# Reshaping a minibinder's interface with NADH-quinone oxidoreductase

The target was NADH-quinone oxidoreductase from *Novimethylophilus kurashikiensis*, possibly a single domain of it: MPKGRGLNDSVKEQLLVPAPHPATPILNPSTGTHEFGRFPEINSRHVKFPAGPIVLRHGQHRGPNSGFGLVHIWKEHFPVHDSVDQASSHVIGFIQNILRPGSKIHYESELGRRANRPLVWRNREGTAILELREDTDGPVYSIVTAFRSRGPVGFQIGSL

The starting design was a 64-residue minibinder: YNYYEYRAFPEKFYINGKLYKILIEIDIKINDDKLFIDIYINIKFPDGSVKSFYLKFEIDLDDQ

Here is the predicted structure of the unmutated complex.
């Protein structure tokens, strides 16, 4: 059996057929870019966050409360749809409604804590949980999950 | 106990005056005696197109 043929075939397949995988960025249809919002610089006595774009990735879903991105939001909170393609416009629209200018930025300091995870809440829409990451062009906020909520958790540190 | 680490390796290369950007991200997680390593690779080509790769490793920890 050819030793390297399986690996070469896998790399060729990924390069020739762009398949959605967890790191694939999702295009925002409203802007034609990969930006779903812009997180402001926050420098409060409790937390510091650099300014940067908010992005959505294809993501993955490993199970309850385990995953990130479009697939995770679909599987966890919008499971009525049979596929990510059927769910994507609905999930994207839901995210866009939460990430409008004026939505509140919160931080949950002690419970379940990753210091790099602020959240955005919009009354009557829901909550999006973000994760600060490093990109080649500076910091970015990758959307971990989003869901309907009656109110935010944590304390307010800013607004979009 | 749950454990999480994140490493990012952003790089920029010029080849024949054209800019390529490569981002390698590594997530390391321990949950319920399993070690998860996720490797995300994004390559941005000079024309703005992006190619992405994903490798996943799950390793059972045999502690006790």
């Amino acid at each position: 059996m050819p030793k390297g043929r399986g690996l070469n075939d896998s790399v060729k397949e990924q390069l020739l057929v762009p398949a959605p995988h967890p790191a694939t960025p999702i295009l925002n249809p409203s802007t034609g870019t990969h930006e779903f919002g812009r997180f402001p610089e926050i420098n409060s006595r409790h937390v510091k966050f650099p300014a940067g774009p908010i992005v959505l990735r294809h993501g993955q879903h490993r199970g309850p409360n385990s995953g990130f991105g479009l697939v995770h939001i679909w599987k966890e909170h919008f499971p009525v749809h049979d596929s990510v393609d059927q769910a994507s416009s609905h999930v994207i629209g839901f995210i866009q409604n939460i990430l409008r200018p004026g939505s509140k930025i919160h931080y949950e300091s002690e419970l379940g804590r990753r210091a790099n995870r602020p959240l955005v809440w919009r009354n009557r829409e829901g909550t999006a949980i973000l994760e600060l990451r490093e990109d080649t062009d500076g910091p970015v906020y990758s959307i971990v999950t989003a869901f309907r909520s009656r109110g935010p958790v944590g304390f307010q540190i800013g607004s979009l | 106990y749950n454990y999480y680490e994140y490493r990012a390796f952003p790089e920029k290369f010029y080849i024949n005056g054209k800019l390529y950007k490569i981002l390698i991200e590594i997530d390391i997680k321990i949950n319920d005696d399993k070690l998860f390593i996720d490797i995300y690779i994004n390559i941005k080509f000079p024309d703005g197109s992006v190619k992405s790769f994903y490798l996943k490793f799950e390793i059972d920890l045999d502690d006790q």

The target site included a loop running from Gln14 to Ala23, a patch around Gln60 and Arg62, and a largely charged stretch from Glu131 to Asp137. The binder faced it with four strands.

All structures and outcomes were computed, not measured, with each effect judged by comparing modelled interfaces. Every round started from the best design so far, called the parent.

## Round 1

Mutating aspartate 38 to alanine in strand 3 gave a poorer predicted binder. Asp38 had formed a salt bridge with the target's Arg62, which alanine cannot do, and the mutant could not be placed reliably on the target.

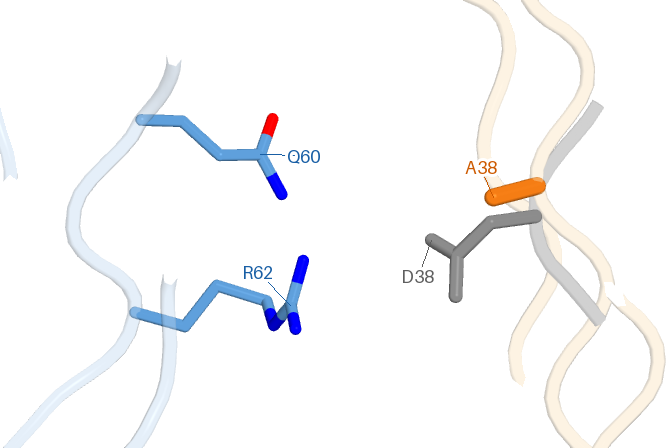
Aspartate 38 to alanine, with the old side chain in gray, the new in orange, and target residues Gln60 and Arg62 in blue. Here and below, any dashes link polar atoms that lie close in one sampled model; some don't hold up in repeat predictions, and the text doesn't count them.

## Round 2

Lysine 29 to glutamate in strand 2, together with valine 50 to lysine in strand 4, was expected to help greatly, and this design became the parent. Lys29 had sat near the target's similarly charged Arg62, whereas Glu29 formed a salt bridge with it and a hydrogen bond with Ser66. Val50 had lacked a stable partner, whereas Lys50 paired with the target's Asp135 and Asp137. Better charge matching probably contributed, though the binder also shifted and neither mutation was tested alone.

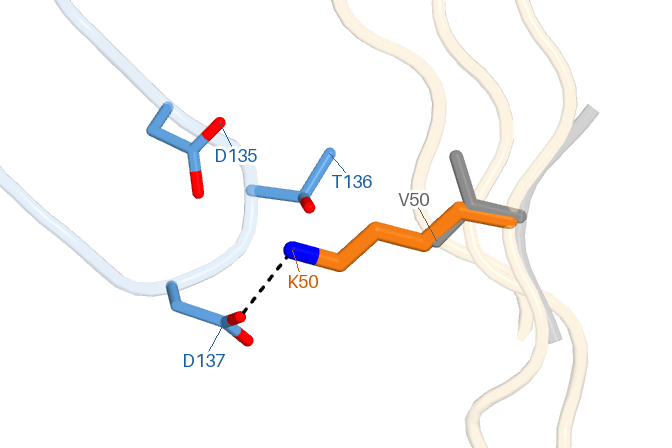
Valine 50 to lysine near target Asp135, Thr136 and Asp137, with the old binder superimposed on the new pose.

## Round 3

Tyrosine 4 to valine in strand 1 and tyrosine 54 to histidine in strand 4 were together expected to hurt. Tyr4 had rested against the target's Arg114 and Glu131, hydrogen bonding to the latter, while the shorter valine only grazed them. His54 stayed against the target's His21 and Pro22 but lacked tyrosine's hydrogen bond to Gln60. The binder moved too, leaving the cause uncertain.

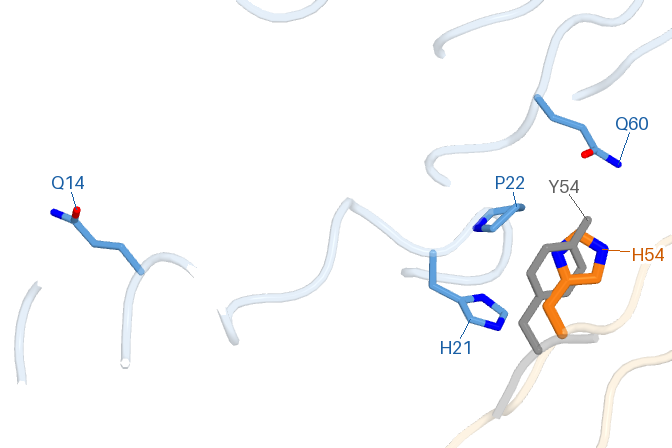
Tyrosine 54 to histidine beside target His21, Pro22 and Gln60.

## Round 4

Serine 52 to tyrosine, in strand 4, made a poorer predicted binder. Both side chains lay against the target's His21, and the binder's Lys50 even gained a hydrogen bond to target Thr136, so the contacts did not explain the decline.

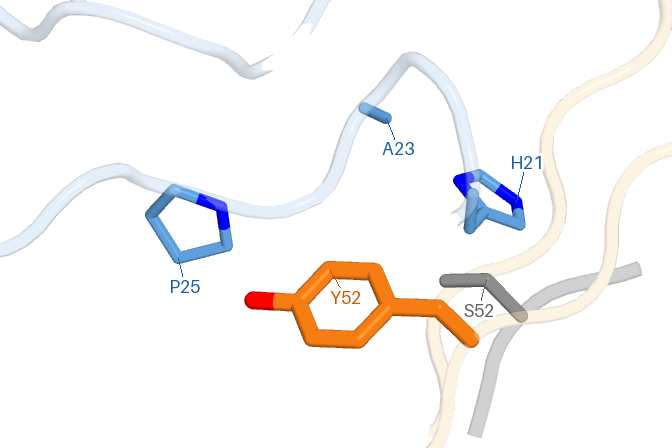
Serine 52 to tyrosine with target His21, Ala23 and Pro25.

## Round 5

Changing aspartate 38 to asparagine was expected to hurt badly. Asp38 had bonded to the target's Gln60 and Arg62, and the mutant had no trustworthy placement. Asparagine is similar in size but neutral, so this result and the alanine one suggested that the negative charge mattered.

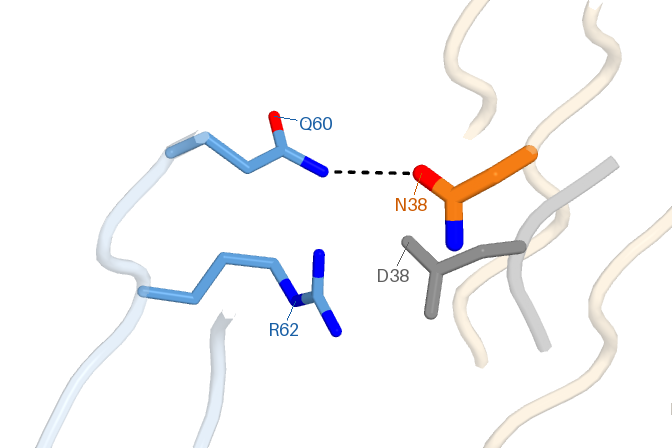
Aspartate 38 to asparagine near target Gln60 and Arg62.

## Round 6

Tyrosine 1 to tryptophan at the N-terminus, plus leucine 23 to arginine in strand 2, produced a much poorer predicted binder. Position 1 made no lasting contact either way. Arg23 kept leucine's contacts with the target's Glu134 and Asp135 and added a hydrogen bond to the Glu134 backbone, but the binder's Ala8, Lys21 and Tyr40 lost contacts. The long arginine may have disturbed the surrounding fit.

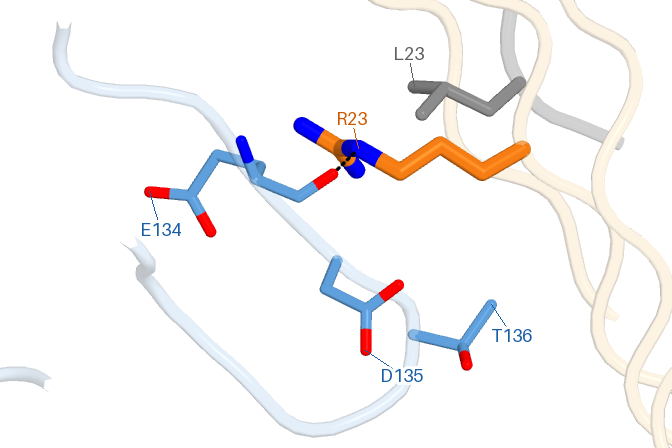
Leucine 23 to arginine beside target Glu134, Asp135 and Thr136.

## Round 7

With tyrosine 6 to glutamine in strand 1, predicted binding was far poorer. Tyr6 had lain against the target's Arg133 and hydrogen bonded to the Glu134 backbone. Glutamine still touched Arg133 and hydrogen bonded to it, but lost the backbone link. The ring's reach and flat surface probably suited this spot better.

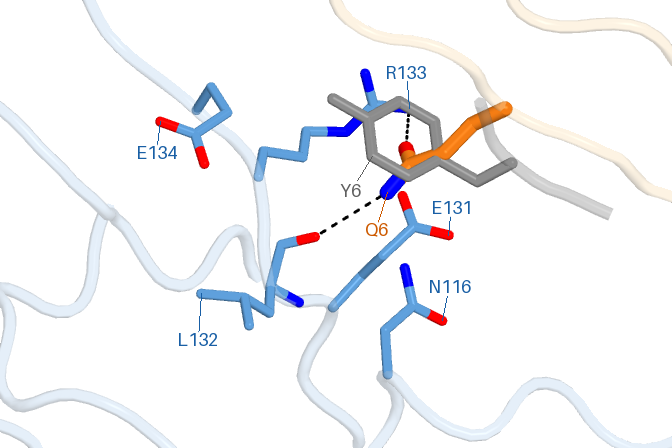
Tyrosine 6 to glutamine with target Glu131, Arg133 and Glu134.

## Round 8

Tyrosine 54 to leucine left predicted binding about the same, and the parent was kept. Leucine preserved the packing against the target's His21 and Pro22, while the binder's Lys56 took over hydrogen bonding to target Gln60. The tyrosine hydroxyl therefore seemed dispensable.

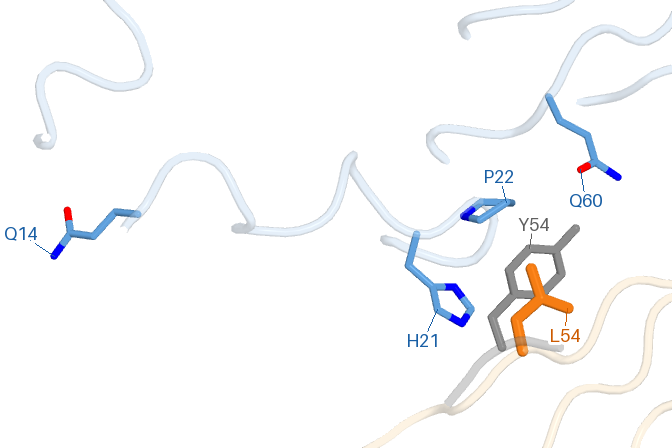
Tyrosine 54 to leucine near target His21, Pro22 and Gln60.

## Round 9

Asparagine 2 to histidine, in strand 1, was expected to help and was carried forward. Asn2 had no consistent partner, and His2 only brushed the target's Asn65, too little to explain the gain.

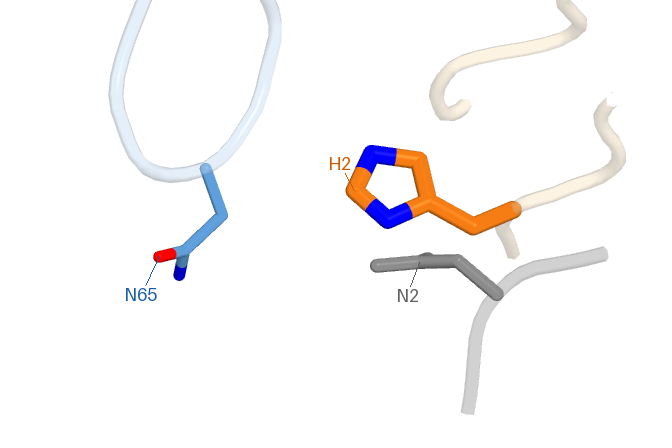
Asparagine 2 to histidine beside target Asn65.

## Round 10

Phenylalanine 36 to tyrosine in strand 3 and phenylalanine 53 to tyrosine in strand 4 yielded a better predicted binder, the new parent. Position 36 stayed against the target's Arg62. Phe53 had lacked a steady contact in the previous parent, but Tyr53 settled onto the target's Leu16 and Pro18.

Backbone hydrogen bonds also appeared, from binder Ser52 to target Ala19 and from binder Tyr54 to target Val17. This strand-like pairing may explain the gain, which could not be assigned to either mutation alone.

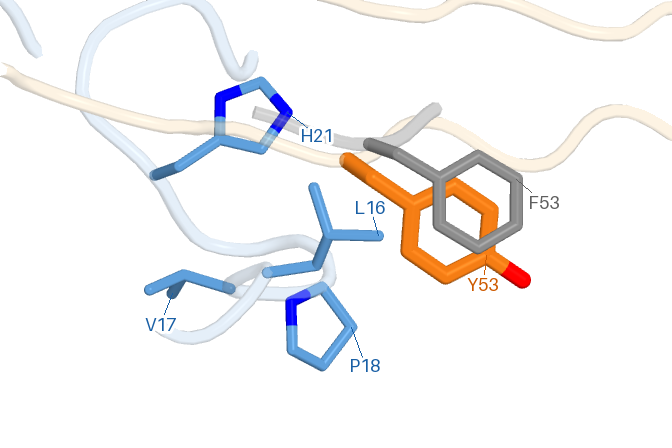
Phenylalanine 53 to tyrosine with target Leu16, Val17 and Pro18.

## Round 11

On this parent, serine 52 to tyrosine was expected to hurt severely. Ser52 had hydrogen bonded to the target's His21 and Ala19 backbone, whereas tyrosine merely leaned on His21. The binder's Tyr53 also left target Pro18, and Tyr54 lost its backbone bond to target Val17. The bulky ring plausibly kept strand 4 from fitting closely.

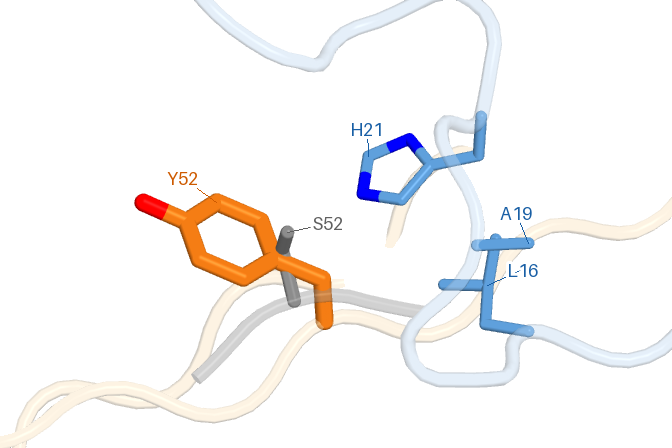
Serine 52 to tyrosine near target Leu16, Ala19 and His21.

## Round 12

Combining leucine 23 to isoleucine with serine 52 to tyrosine gave a poorer predicted binder. Ile23 retained the target's Glu134 and Asp135 and also reached Thr136, while position 52 again lost its hydrogen bonds. The decline was milder than with Tyr52 alone, so isoleucine may have partly compensated.

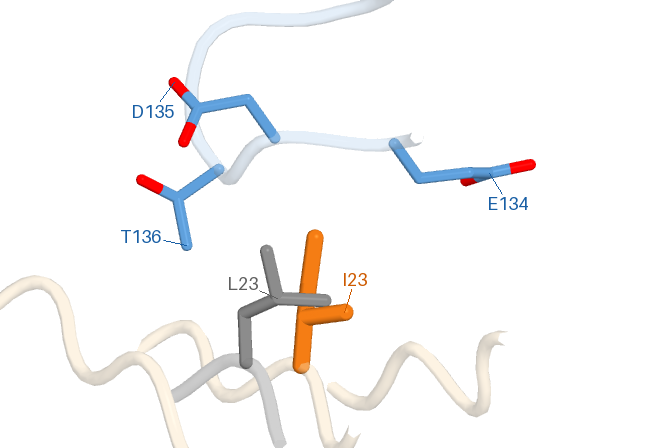
Leucine 23 to isoleucine beside target Glu134, Asp135 and Thr136.

## Round 13

Proline 10 to lysine in strand 1 and leucine 55 to isoleucine in strand 4 were expected to make little difference together, and neither was kept. Lys10 formed a salt bridge with the target's Glu134, where proline had no stable contact. Ile55, like leucine, lay against the target's Gln14 and Leu16. An added salt bridge thus did not guarantee a gain.

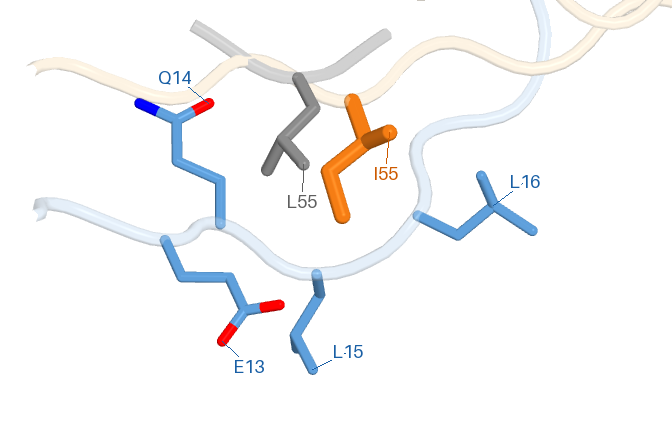
Leucine 55 to isoleucine with target Gln14, Leu15 and Leu16.

## Round 14

Tyrosine 36 to phenylalanine, paired with serine 52 to tyrosine, made a far poorer predicted binder. Either ring at position 36 rested on the target's Arg62, while strand 4 lost the same contacts as in round 11. Tyr52 alone had caused a large drop, so the effect of restoring phenylalanine remained unclear.

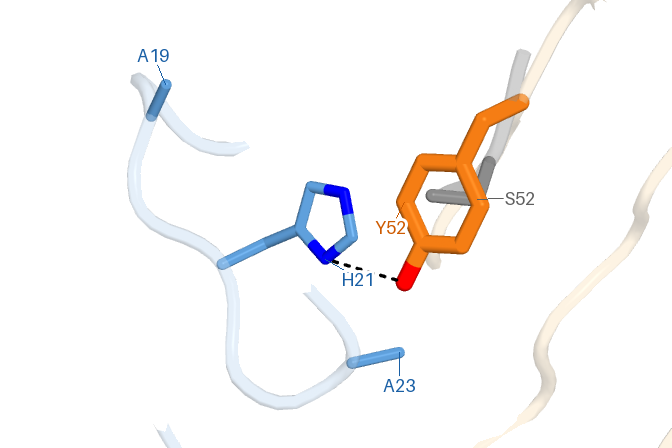
Serine 52 to tyrosine beside target Ala19, His21 and Ala23.

## Round 15

Asparagine 42 to isoleucine, in strand 3, was expected to hurt greatly. Both residues only skimmed the target's Thr136, but the binder's Ser52 lost its backbone bond to target Ala19, and Tyr53 left target Pro18. The branched, nonpolar side chain may have acted indirectly by unsettling strand 4.

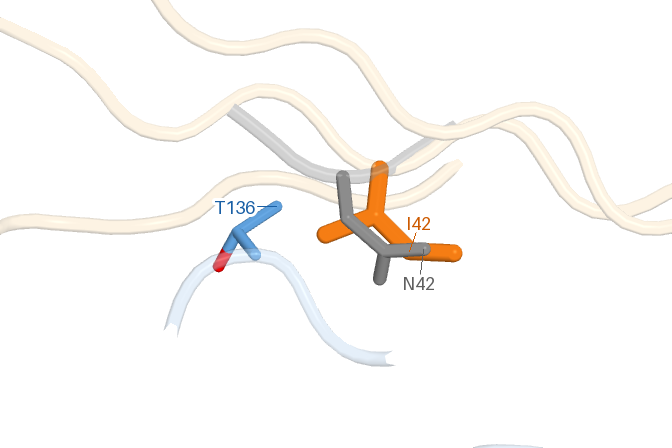
Asparagine 42 to isoleucine near target Thr136.

## Round 16

Lysine 21 to alanine in strand 2, with tyrosine 53 to tryptophan, left predicted binding essentially unchanged, so the parent stayed. Ala21 sat against the target's Thr136, which lysine had only grazed. The larger Trp53 kept the target's Leu16 and Pro18 and added Val17, without evident benefit.

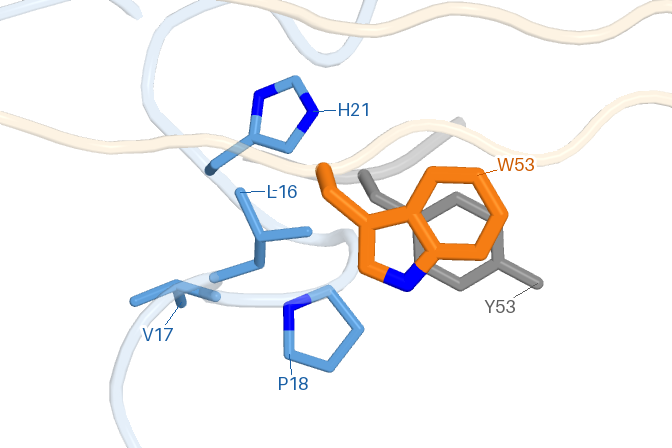
Tyrosine 53 to tryptophan with target Leu16, Val17 and Pro18.

## What the predictions favored

The best design came from round 10 and was a far better predicted binder than the start, carrying His2, Glu29, Tyr36, Lys50 and Tyr53 as its mutations: YHYYEYRAFPEKFYINGKLYKILIEIDIEINDDKLYIDIYINIKFPDGSKKSYYLKFEIDLDDQ

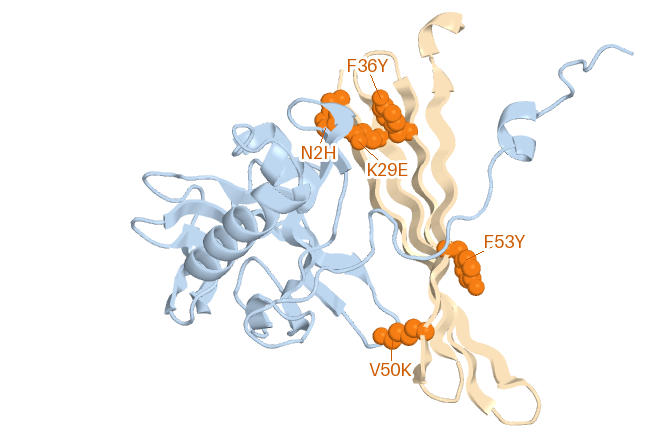
The final complex, with the target in pale blue, the binder in pale orange, and side chains that differ from the start as orange spheres.

The predictions favored matched charges. The binder's Asp38 and Glu29 faced the target's Arg62, Glu25 and Asp27 faced its Arg133, and Lys50 faced its Asp135 and Asp137.

They also favored aromatic and nonpolar side chains around those pairs. The binder's Tyr4, Tyr6 and Tyr36 lay against the target's Glu131, Arg133 and Arg62, respectively, and Leu23 against its Glu134. In the final model, binder His2 hydrogen bonded to target Arg113 and Arg114.

Along the target's Gln14 to Ala23 loop, the preference was for close backbone pairing with strand 4. That strand did best with a small serine at 52, and tolerated tyrosine or tryptophan at 53, tyrosine or leucine at 54, and leucine or isoleucine at 55.

The predictions argued against neutralizing the binder's Asp38, and against tyrosine at 52, glutamine at 6 or isoleucine at 42. Valine at 4 and arginine at 23 were also suspect, although each was tested only alongside another mutation.